Nanobody mutations against a PspA-associated domain-containing protein

The target is a PspA-associated domain-containing protein; the stretch used here may be one domain of it.

Target sequence: MIVRIMGEGQVRLADGHLTELNKLDDELLSEMENGDGPGFRRTLQALLTRVRDLGEPLPDDSLEPSELILPSPDATLDEVRDLLSDDGLIPG

Starting nanobody, the first baseline, numbered straight along the chain: EVQLVESGGGLVQPGGSLRLSCAASGFTISNAVMAWFRQAPGKEREGVSGIFVAYDITYYADSVKGRFTISSDNAKNTVYLQMNSLRPEDTAVYYCARLRRRGPIVRFGSEPDYWGKGTLVTVSS

Backbone model:
């Protein structure tokens, strides 16, 4: 599968890793719901590090469509929450 | 209430083109992940294309890549599917959908939380 890290680029990743990524996504969601900024930061860096370690980077001018889109390494809890909260996707 | 209303389906000859529209109400599409699905007679509903509107990031199924183009217009709160070089196997009911988002990862394979009523596309000589 092709994974885009916003502000960084694309990585080719074997599909077998999707379960681990979903677990980290659930941890990120829980940290966002609890307002745990340090936990969110830690889990986001763990997610991105795993994708970088397990994946093969694609050239910056690649035309491959992304199947997954991950937050920027610099994304804050509040920035990501704002993208999820538009028109009732996540209350508050 | 969230509603998705498709239009633009019809009868077209092989090699022809159609443009489908999906007008959204009850939410703004600007941060949504929107998708088109289709269901051919006797087959399971399948994903065709998706768009993460905020960054204009698109996805296409292999069977339509290079022939179909998904796009959006935030001012009209509408998603489009331009279908070119149509083939008989593209005959299906086409559905607009909003994909569920729970966590920070955007996935074009996510299950929809809202569906449109569908619009029929028939490709026949």

Every structure and every outcome below is computed from predicted complexes, not measured at the bench.

1. Candidate Phe108Met. In the baseline, Phe108 in CDR3 lies against the target's Glu67 and Ile69, and its backbone hydrogen-bonds with the backbone of target Glu67. Is binding to the target diminished in the Phe108Met variant?
Result: No; it is predicted to be enhanced, and Phe108Met joins the baseline. Met108 keeps all of those contacts. Nearby, the binder's Pro104 gives up target Pro71 and gains target Leu29. A flexible, greasy side chain evidently suits this spot as well as an aromatic ring does, but the contacts alone do not show why it comes out ahead.

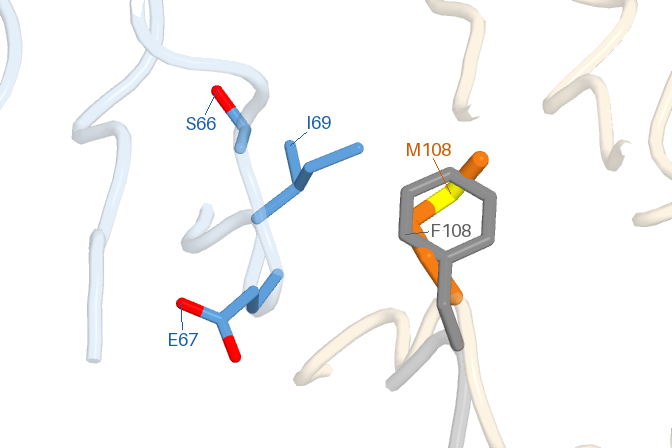
Phe108Met, with the old side chain in gray, the new one in orange and the target's Ser66, Glu67 and Ile69 in blue. These views use one predicted model apiece and draw its polar contacts as dashes; the text goes by what most predictions agree on, which may be fewer bonds.

2. Candidate Arg98Gly. Arg98 sits at the start of CDR3 and makes only light contact with the target's Gly88 and Leu89. I'm worried Arg98Gly might wreck binding. Should I be?
Result: Yes, binding is predicted to worsen greatly, and the baseline stays put. The model no longer settles on a reliable placement for the complex, so there are no new contacts to read. Glycine removes the whole charged side chain, yet the faint contacts it had do not account for so large a loss.

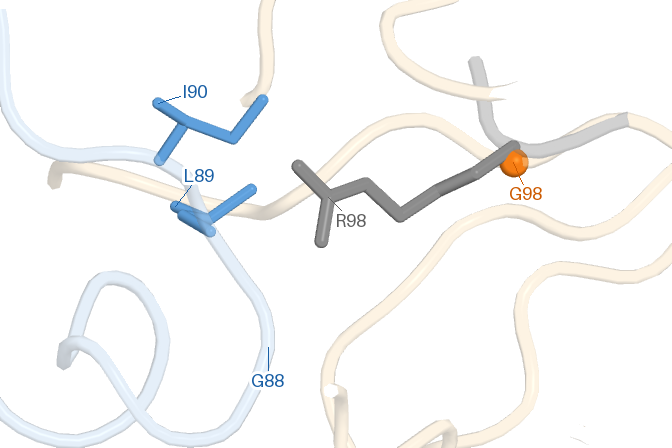
Arg98Gly laid onto the earlier design's pose, near the target's Gly88, Leu89 and Ile90.

3. Candidate Arg101Leu/Val106Ala. Both residues are in CDR3. Arg101 lies along the target's Leu84 and Leu89; Val106 covers target Ile69 and pairs with it, backbone to backbone. Does the Arg101Leu/Val106Ala variant bind the target less well than the baseline?
Result: Yes, far less well by prediction, so the baseline is unchanged. Neither new residue can be placed with confidence. Alanine offers less greasy surface than valine, which may weaken the cover over target Ile69, but the two mutations arrive together and the loss cannot be assigned to either.

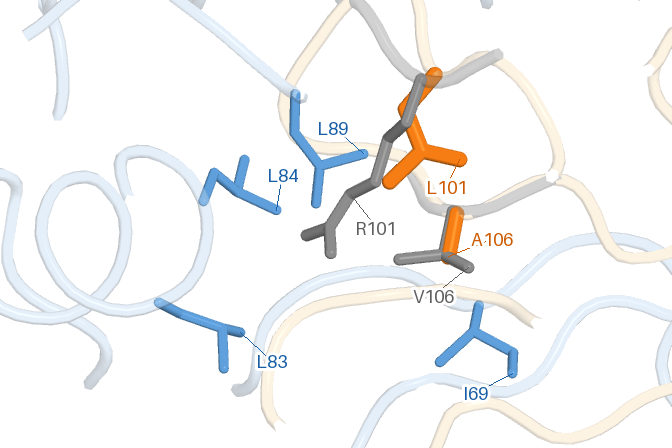
Arg101Leu and Val106Ala, with the target's Ile69, Leu83, Leu84 and Leu89.

4. Candidate Gly103Met. Gly103, in the middle of CDR3, has no side chain and only brushes the target's Asp25, Leu29 and Leu84. Any binding penalty from Gly103Met?
Result: Yes, a heavy one is predicted, and the baseline is kept. The complex loses its dependable pose. Methionine is greasy, and so are two of the three neighbors, so polarity is not the obvious problem; more likely there is too little room for a long side chain here.

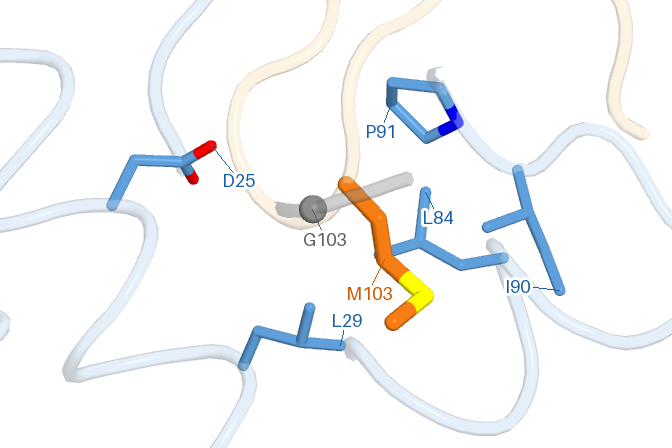
Gly103Met, with the target's Asp25, Leu29, Leu84, Ile90 and Pro91.

5. Candidate Ile57Val. Ile57 in CDR2 nestles against two greasy target residues, Met6 in a loop and Ile69 in a strand. Is binding to the target diminished in the Ile57Val variant?
Result: Yes, it is predicted to be diminished, and the baseline carries on. Val57 still touches target Ile69 but no longer reaches target Met6. Valine is one carbon shorter than isoleucine, and that small loss of greasy bulk probably explains the missing contact.

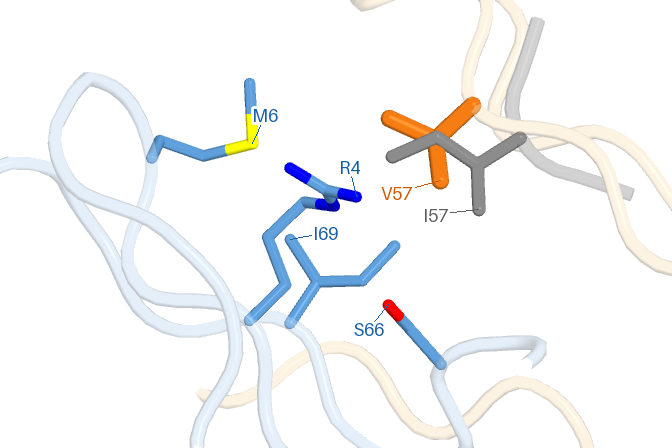
Ile57Val, with the target's Arg4, Met6, Ser66 and Ile69.

6. Candidate Phe52Leu/Arg98Thr. Phe52 in CDR2 rests on the target's Ile69, while Arg98 in CDR3 lightly touches target Gly88 and Leu89. I'm worried Phe52Leu/Arg98Thr might wreck binding. Should I be?
Result: Yes, binding is predicted to worsen greatly, so the baseline does not change. No trustworthy arrangement emerges for either new residue. Threonine, like the glycine tried earlier at position 98, lacks arginine's length and charge, and Arg98Gly alone also fares very badly. What Phe52Leu adds to the loss cannot be separated out.

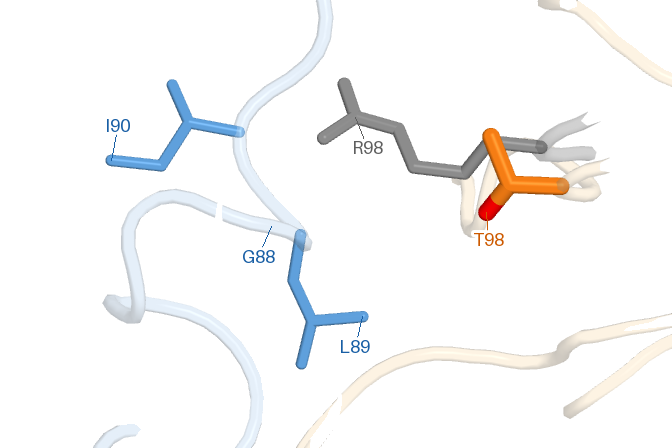
Arg98Thr, with the target's Gly88, Leu89 and Ile90.

7. Candidate Arg101Asn. Arg101 in CDR3 stretches over the target's Leu84 and Leu89. Does the Arg101Asn variant bind the target less well than the baseline?
Result: No, about as well by prediction; with no gain, the baseline stays as it is. Asn101 is shorter and uncharged, and it keeps only a faint touch on target Gly88. The leucine contacts disappear without a clear cost, which suggests that they contribute little in this design.

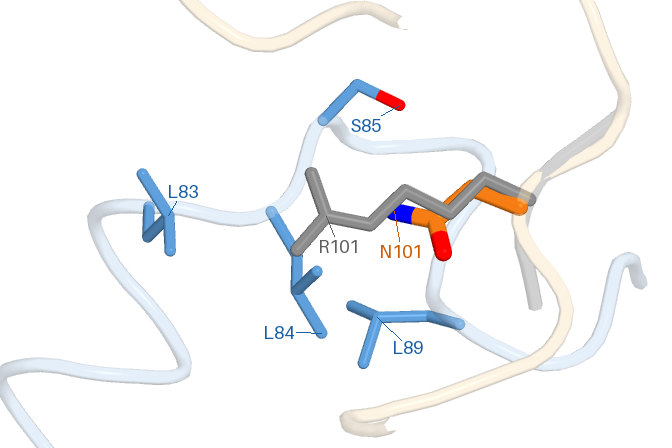
Arg101Asn, with the target's Leu83, Leu84, Ser85 and Leu89.

8. Candidate Arg107Leu. Arg107 in CDR3 does three jobs: it hydrogen-bonds to the target's Asn22, forms a salt bridge with target Asp25 and lies over target Leu68. Any binding penalty from Arg107Leu?
Result: Yes, a large one is predicted, and the baseline holds. The model finds no stable way to seat the variant. Leucine could still face target Leu68, but it has no charge for Asp25 and no polar group for Asn22, so the likely cause is the loss of those two polar partnerships.

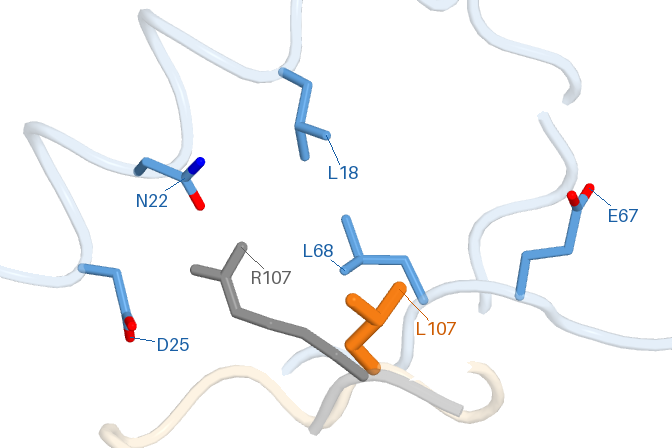
Arg107Leu, with the target's Leu18, Asn22, Asp25, Glu67 and Leu68.

9. Candidate Thr58Asn/Pro104Arg. Thr58 in CDR2 only grazes the target's Pro65. Pro104 in CDR3 is much busier, set among target Leu28, Leu29, Met32 and Val80. Is binding to the target diminished in the Thr58Asn/Pro104Arg variant?
Result: Yes, greatly diminished by prediction, and the baseline remains. Neither new residue gets a position that can be relied on. Arginine brings charge and bulk into greasy surroundings, a plausible source of trouble, though the paired Thr58Asn means the blame is not proven.

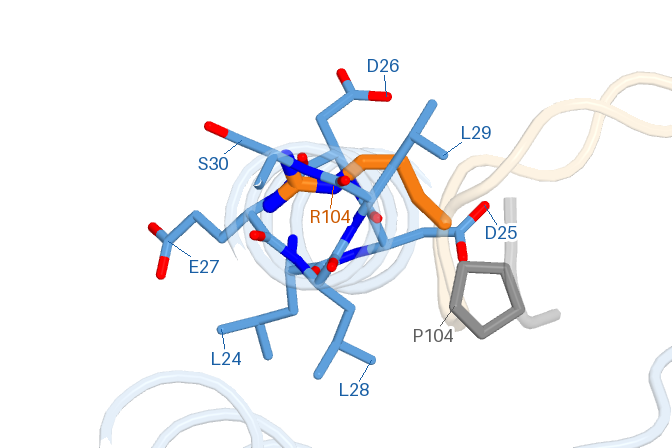
Pro104Arg laid onto the earlier design's pose, near the target's Leu24, Asp25, Asp26, Glu27, Leu28, Leu29 and Ser30.

10. Candidate Ile105Lys. Ile105 in CDR3 is surrounded by the target's Leu21, Leu47, Leu68 and Leu70. It also lies against target Asp25, to which its backbone hydrogen-bonds. I'm worried Ile105Lys might wreck binding. Should I be?
Result: Yes, binding is predicted to worsen greatly, and the baseline survives. The predicted complex falls apart as a confident model. Although an acidic residue is close by, four leucines make poor company for a charged lysine, and that mismatch is the likely reason.

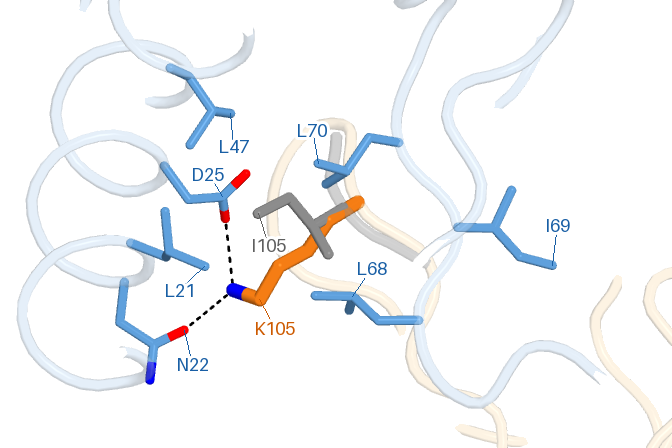
Ile105Lys, with the target's Leu21, Asn22, Asp25, Leu47, Leu68, Ile69 and Leu70.

11. Candidate Thr58Trp/Val106Tyr. Thr58 in CDR2 has its slight contact with the target's Pro65; Val106 in CDR3 covers target Ile69 and shares a backbone-to-backbone hydrogen bond with it. Does the Thr58Trp/Val106Tyr variant bind the target less well than the baseline?
Result: Yes, far less well by prediction, so the baseline is retained. Again the model cannot dock the variant convincingly. Both mutations swap a small side chain for a large aromatic one, and crowding is a reasonable guess, but nothing here shows which of the two does the harm.

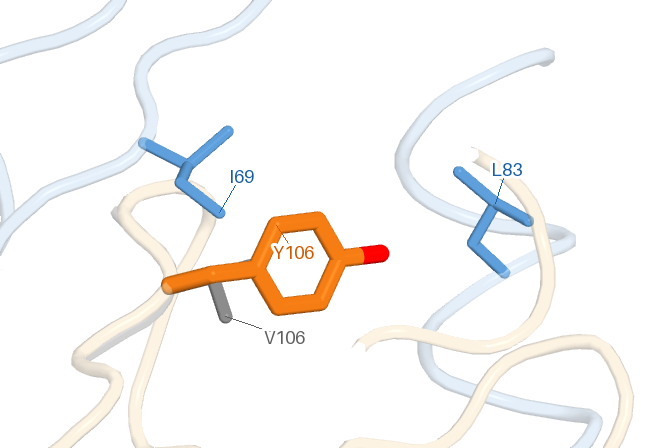
Val106Tyr, with the target's Ile69 and Leu83.

12. Candidate Tyr55Asp. Tyr55 in CDR2 spreads over the target's Met6 and Leu83. Any binding penalty from Tyr55Asp?
Result: Yes, a penalty is predicted, and the baseline is not replaced. Asp55 still meets target Met6 but loses target Leu83. Aspartate is much smaller than tyrosine and carries a negative charge, so it is probably a poor match for these two greasy residues.

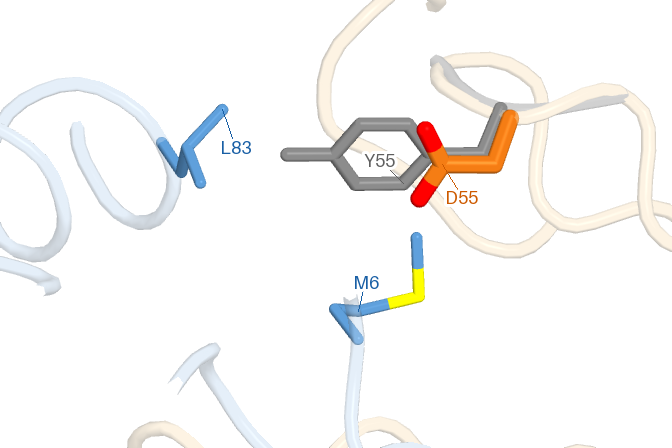
Tyr55Asp, with the target's Met6 and Leu83.

13. Candidate Tyr55Val/Tyr114Ser. Tyr55 has the same contacts as before, with the target's Met6 and Leu83. Tyr114, late in CDR3, has no lasting contact with the target. Is binding to the target diminished in the Tyr55Val/Tyr114Ser variant?
Result: Yes, it is predicted to be diminished, and the baseline stands. Val55 keeps target Met6 and loses target Leu83, just as Asp55 does. Valine is greasy, so greasiness without tyrosine's size appears not to be enough to hold Leu83. Tyr114Ser may also contribute, since the two are not tested apart.

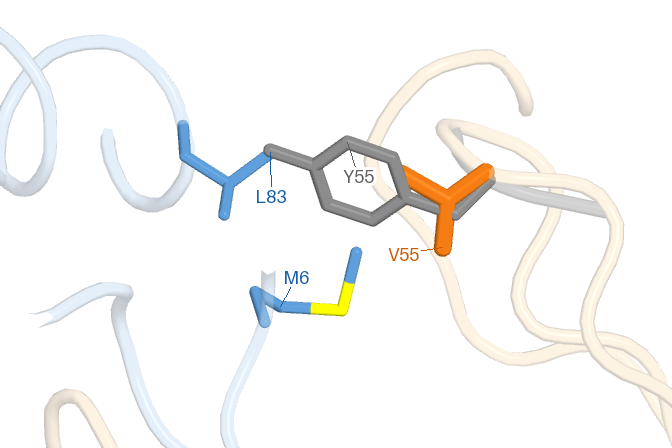
Tyr55Val, with the target's Met6 and Leu83.

14. Candidate Thr28Ile/Asn31Ser. Both positions are in CDR1. Thr28 touches the target's Asp87 and bonds with it backbone to backbone; the Asn31 side chain hydrogen-bonds to the backbone of target Asp82 and rests on target Leu83. I'm worried Thr28Ile/Asn31Ser might wreck binding. Should I be?
Result: No, the pair is predicted to enhance it, and both mutations enter the baseline. Ile28 now lies against target Gly88, and the Ser31 side chain hydrogen-bonds to the backbone of target Ser85. CDR1 has exchanged one set of contacts for another, not plainly added any, so the contacts do not explain the gain, and the credit belongs to the pair.

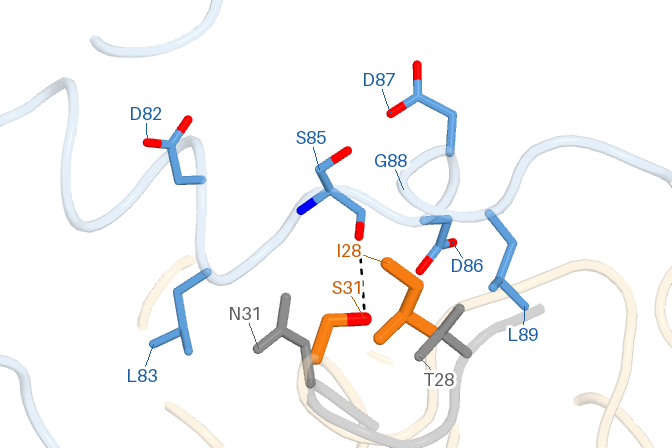
Thr28Ile and Asn31Ser, with the target's Asp82, Leu83, Ser85, Asp86, Asp87, Gly88 and Leu89.

15. Candidate Gly109Phe. Gly109, beside Met108 in CDR3, makes only marginal contact with the target's Glu67. Does the Gly109Phe variant bind the target less well than the baseline?
Result: No, it is predicted to bind better, and Gly109Phe is carried forward. Phe109 now lies firmly against target Glu67. Elsewhere, the binder's Pro104 lets go of target Val80 and Ile105 lets go of target Leu21. The broad ring gives the loop a surface that glycine lacks, which probably outweighs those losses.

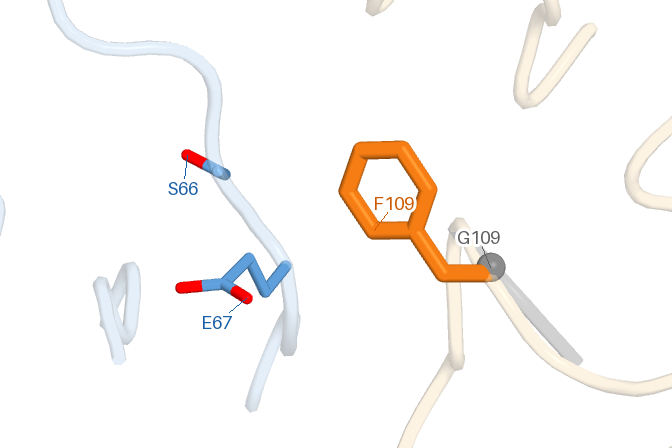
Gly109Phe, with the target's Ser66 and Glu67.

16. Candidate Arg107Lys. Arg107 still hydrogen-bonds to the target's Asn22, pairs with target Asp25 in a salt bridge and covers target Leu68. Any binding penalty from Arg107Lys?
Result: Yes, a penalty is predicted, and the baseline is left as it was. Lys107 keeps target Asn22 and Leu68 but loses the salt bridge with Asp25, even though it has the same positive charge. Contacts elsewhere shift in both directions. The lost salt bridge is the likeliest reason, and it suggests that charge alone does not replace arginine here.

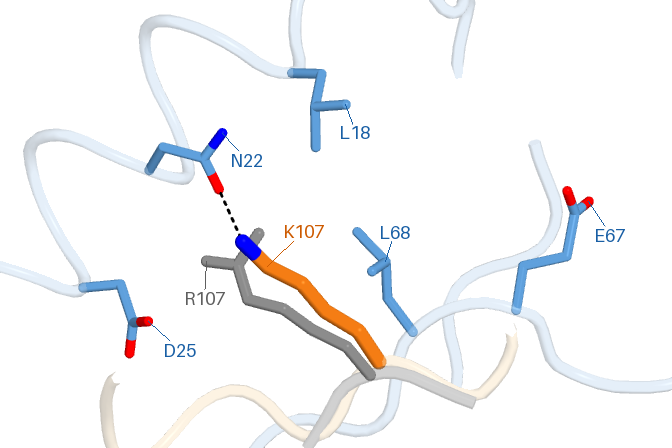
Arg107Lys, with the target's Leu18, Asn22, Asp25, Glu67 and Leu68.

The overall best is therefore the baseline carrying Thr28Ile, Asn31Ser, Phe108Met and Gly109Phe, predicted to bind far better than the starting nanobody.

Final sequence: EVQLVESGGGLVQPGGSLRLSCAASGFIISSAVMAWFRQAPGKEREGVSGIFVAYDITYYADSVKGRFTISSDNAKNTVYLQMNSLRPEDTAVYYCARLRRRGPIVRMFSEPDYWGKGTLVTVSS

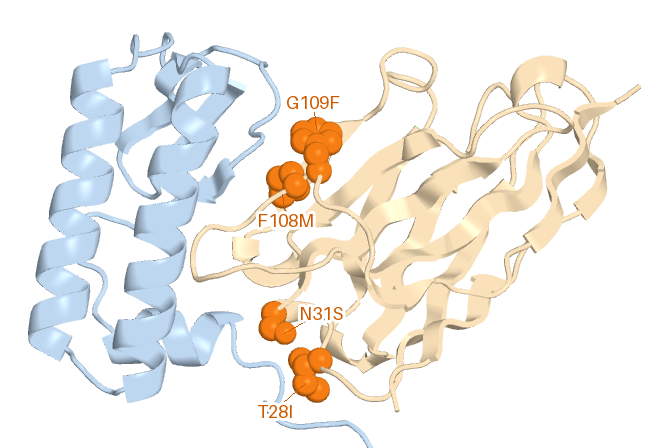
The whole final complex, with the target in pale blue, the binder in pale orange and the side chains that differ from the start as orange spheres.

What this target wants from a binder

The predictions favor a CDR3 that puts greasy side chains among the target's leucines and a positive charge beside its acidic residues. Position 105 wants a greasy residue such as isoleucine; lysine is heavily penalized. Position 107 wants arginine, which serves target Asn22, Asp25 and Leu68 together; lysine is worse and leucine far worse. Position 103 favors glycine over methionine.

At the edge of CDR3, methionine at 108 and phenylalanine at 109 are both favored beside target Glu67. Arg98 is worth keeping, though its contacts do not say why. Position 101 is more forgiving, at least of asparagine.

In CDR2, isoleucine at 57 and tyrosine at 55 are favored for covering target Met6 together with Ile69 and Leu83 respectively; smaller replacements lose part of that cover. In CDR1, isoleucine at 28 and serine at 31 are favored as a pair.

Some lessons stay tentative. Keeping Pro104, Val106 and Phe52 is prudent, but every mutation tried there came with another. The safest reading is to avoid charge in the leucine-lined pocket, bulk at Gly103, and any trade of Arg107's polar contacts for grease.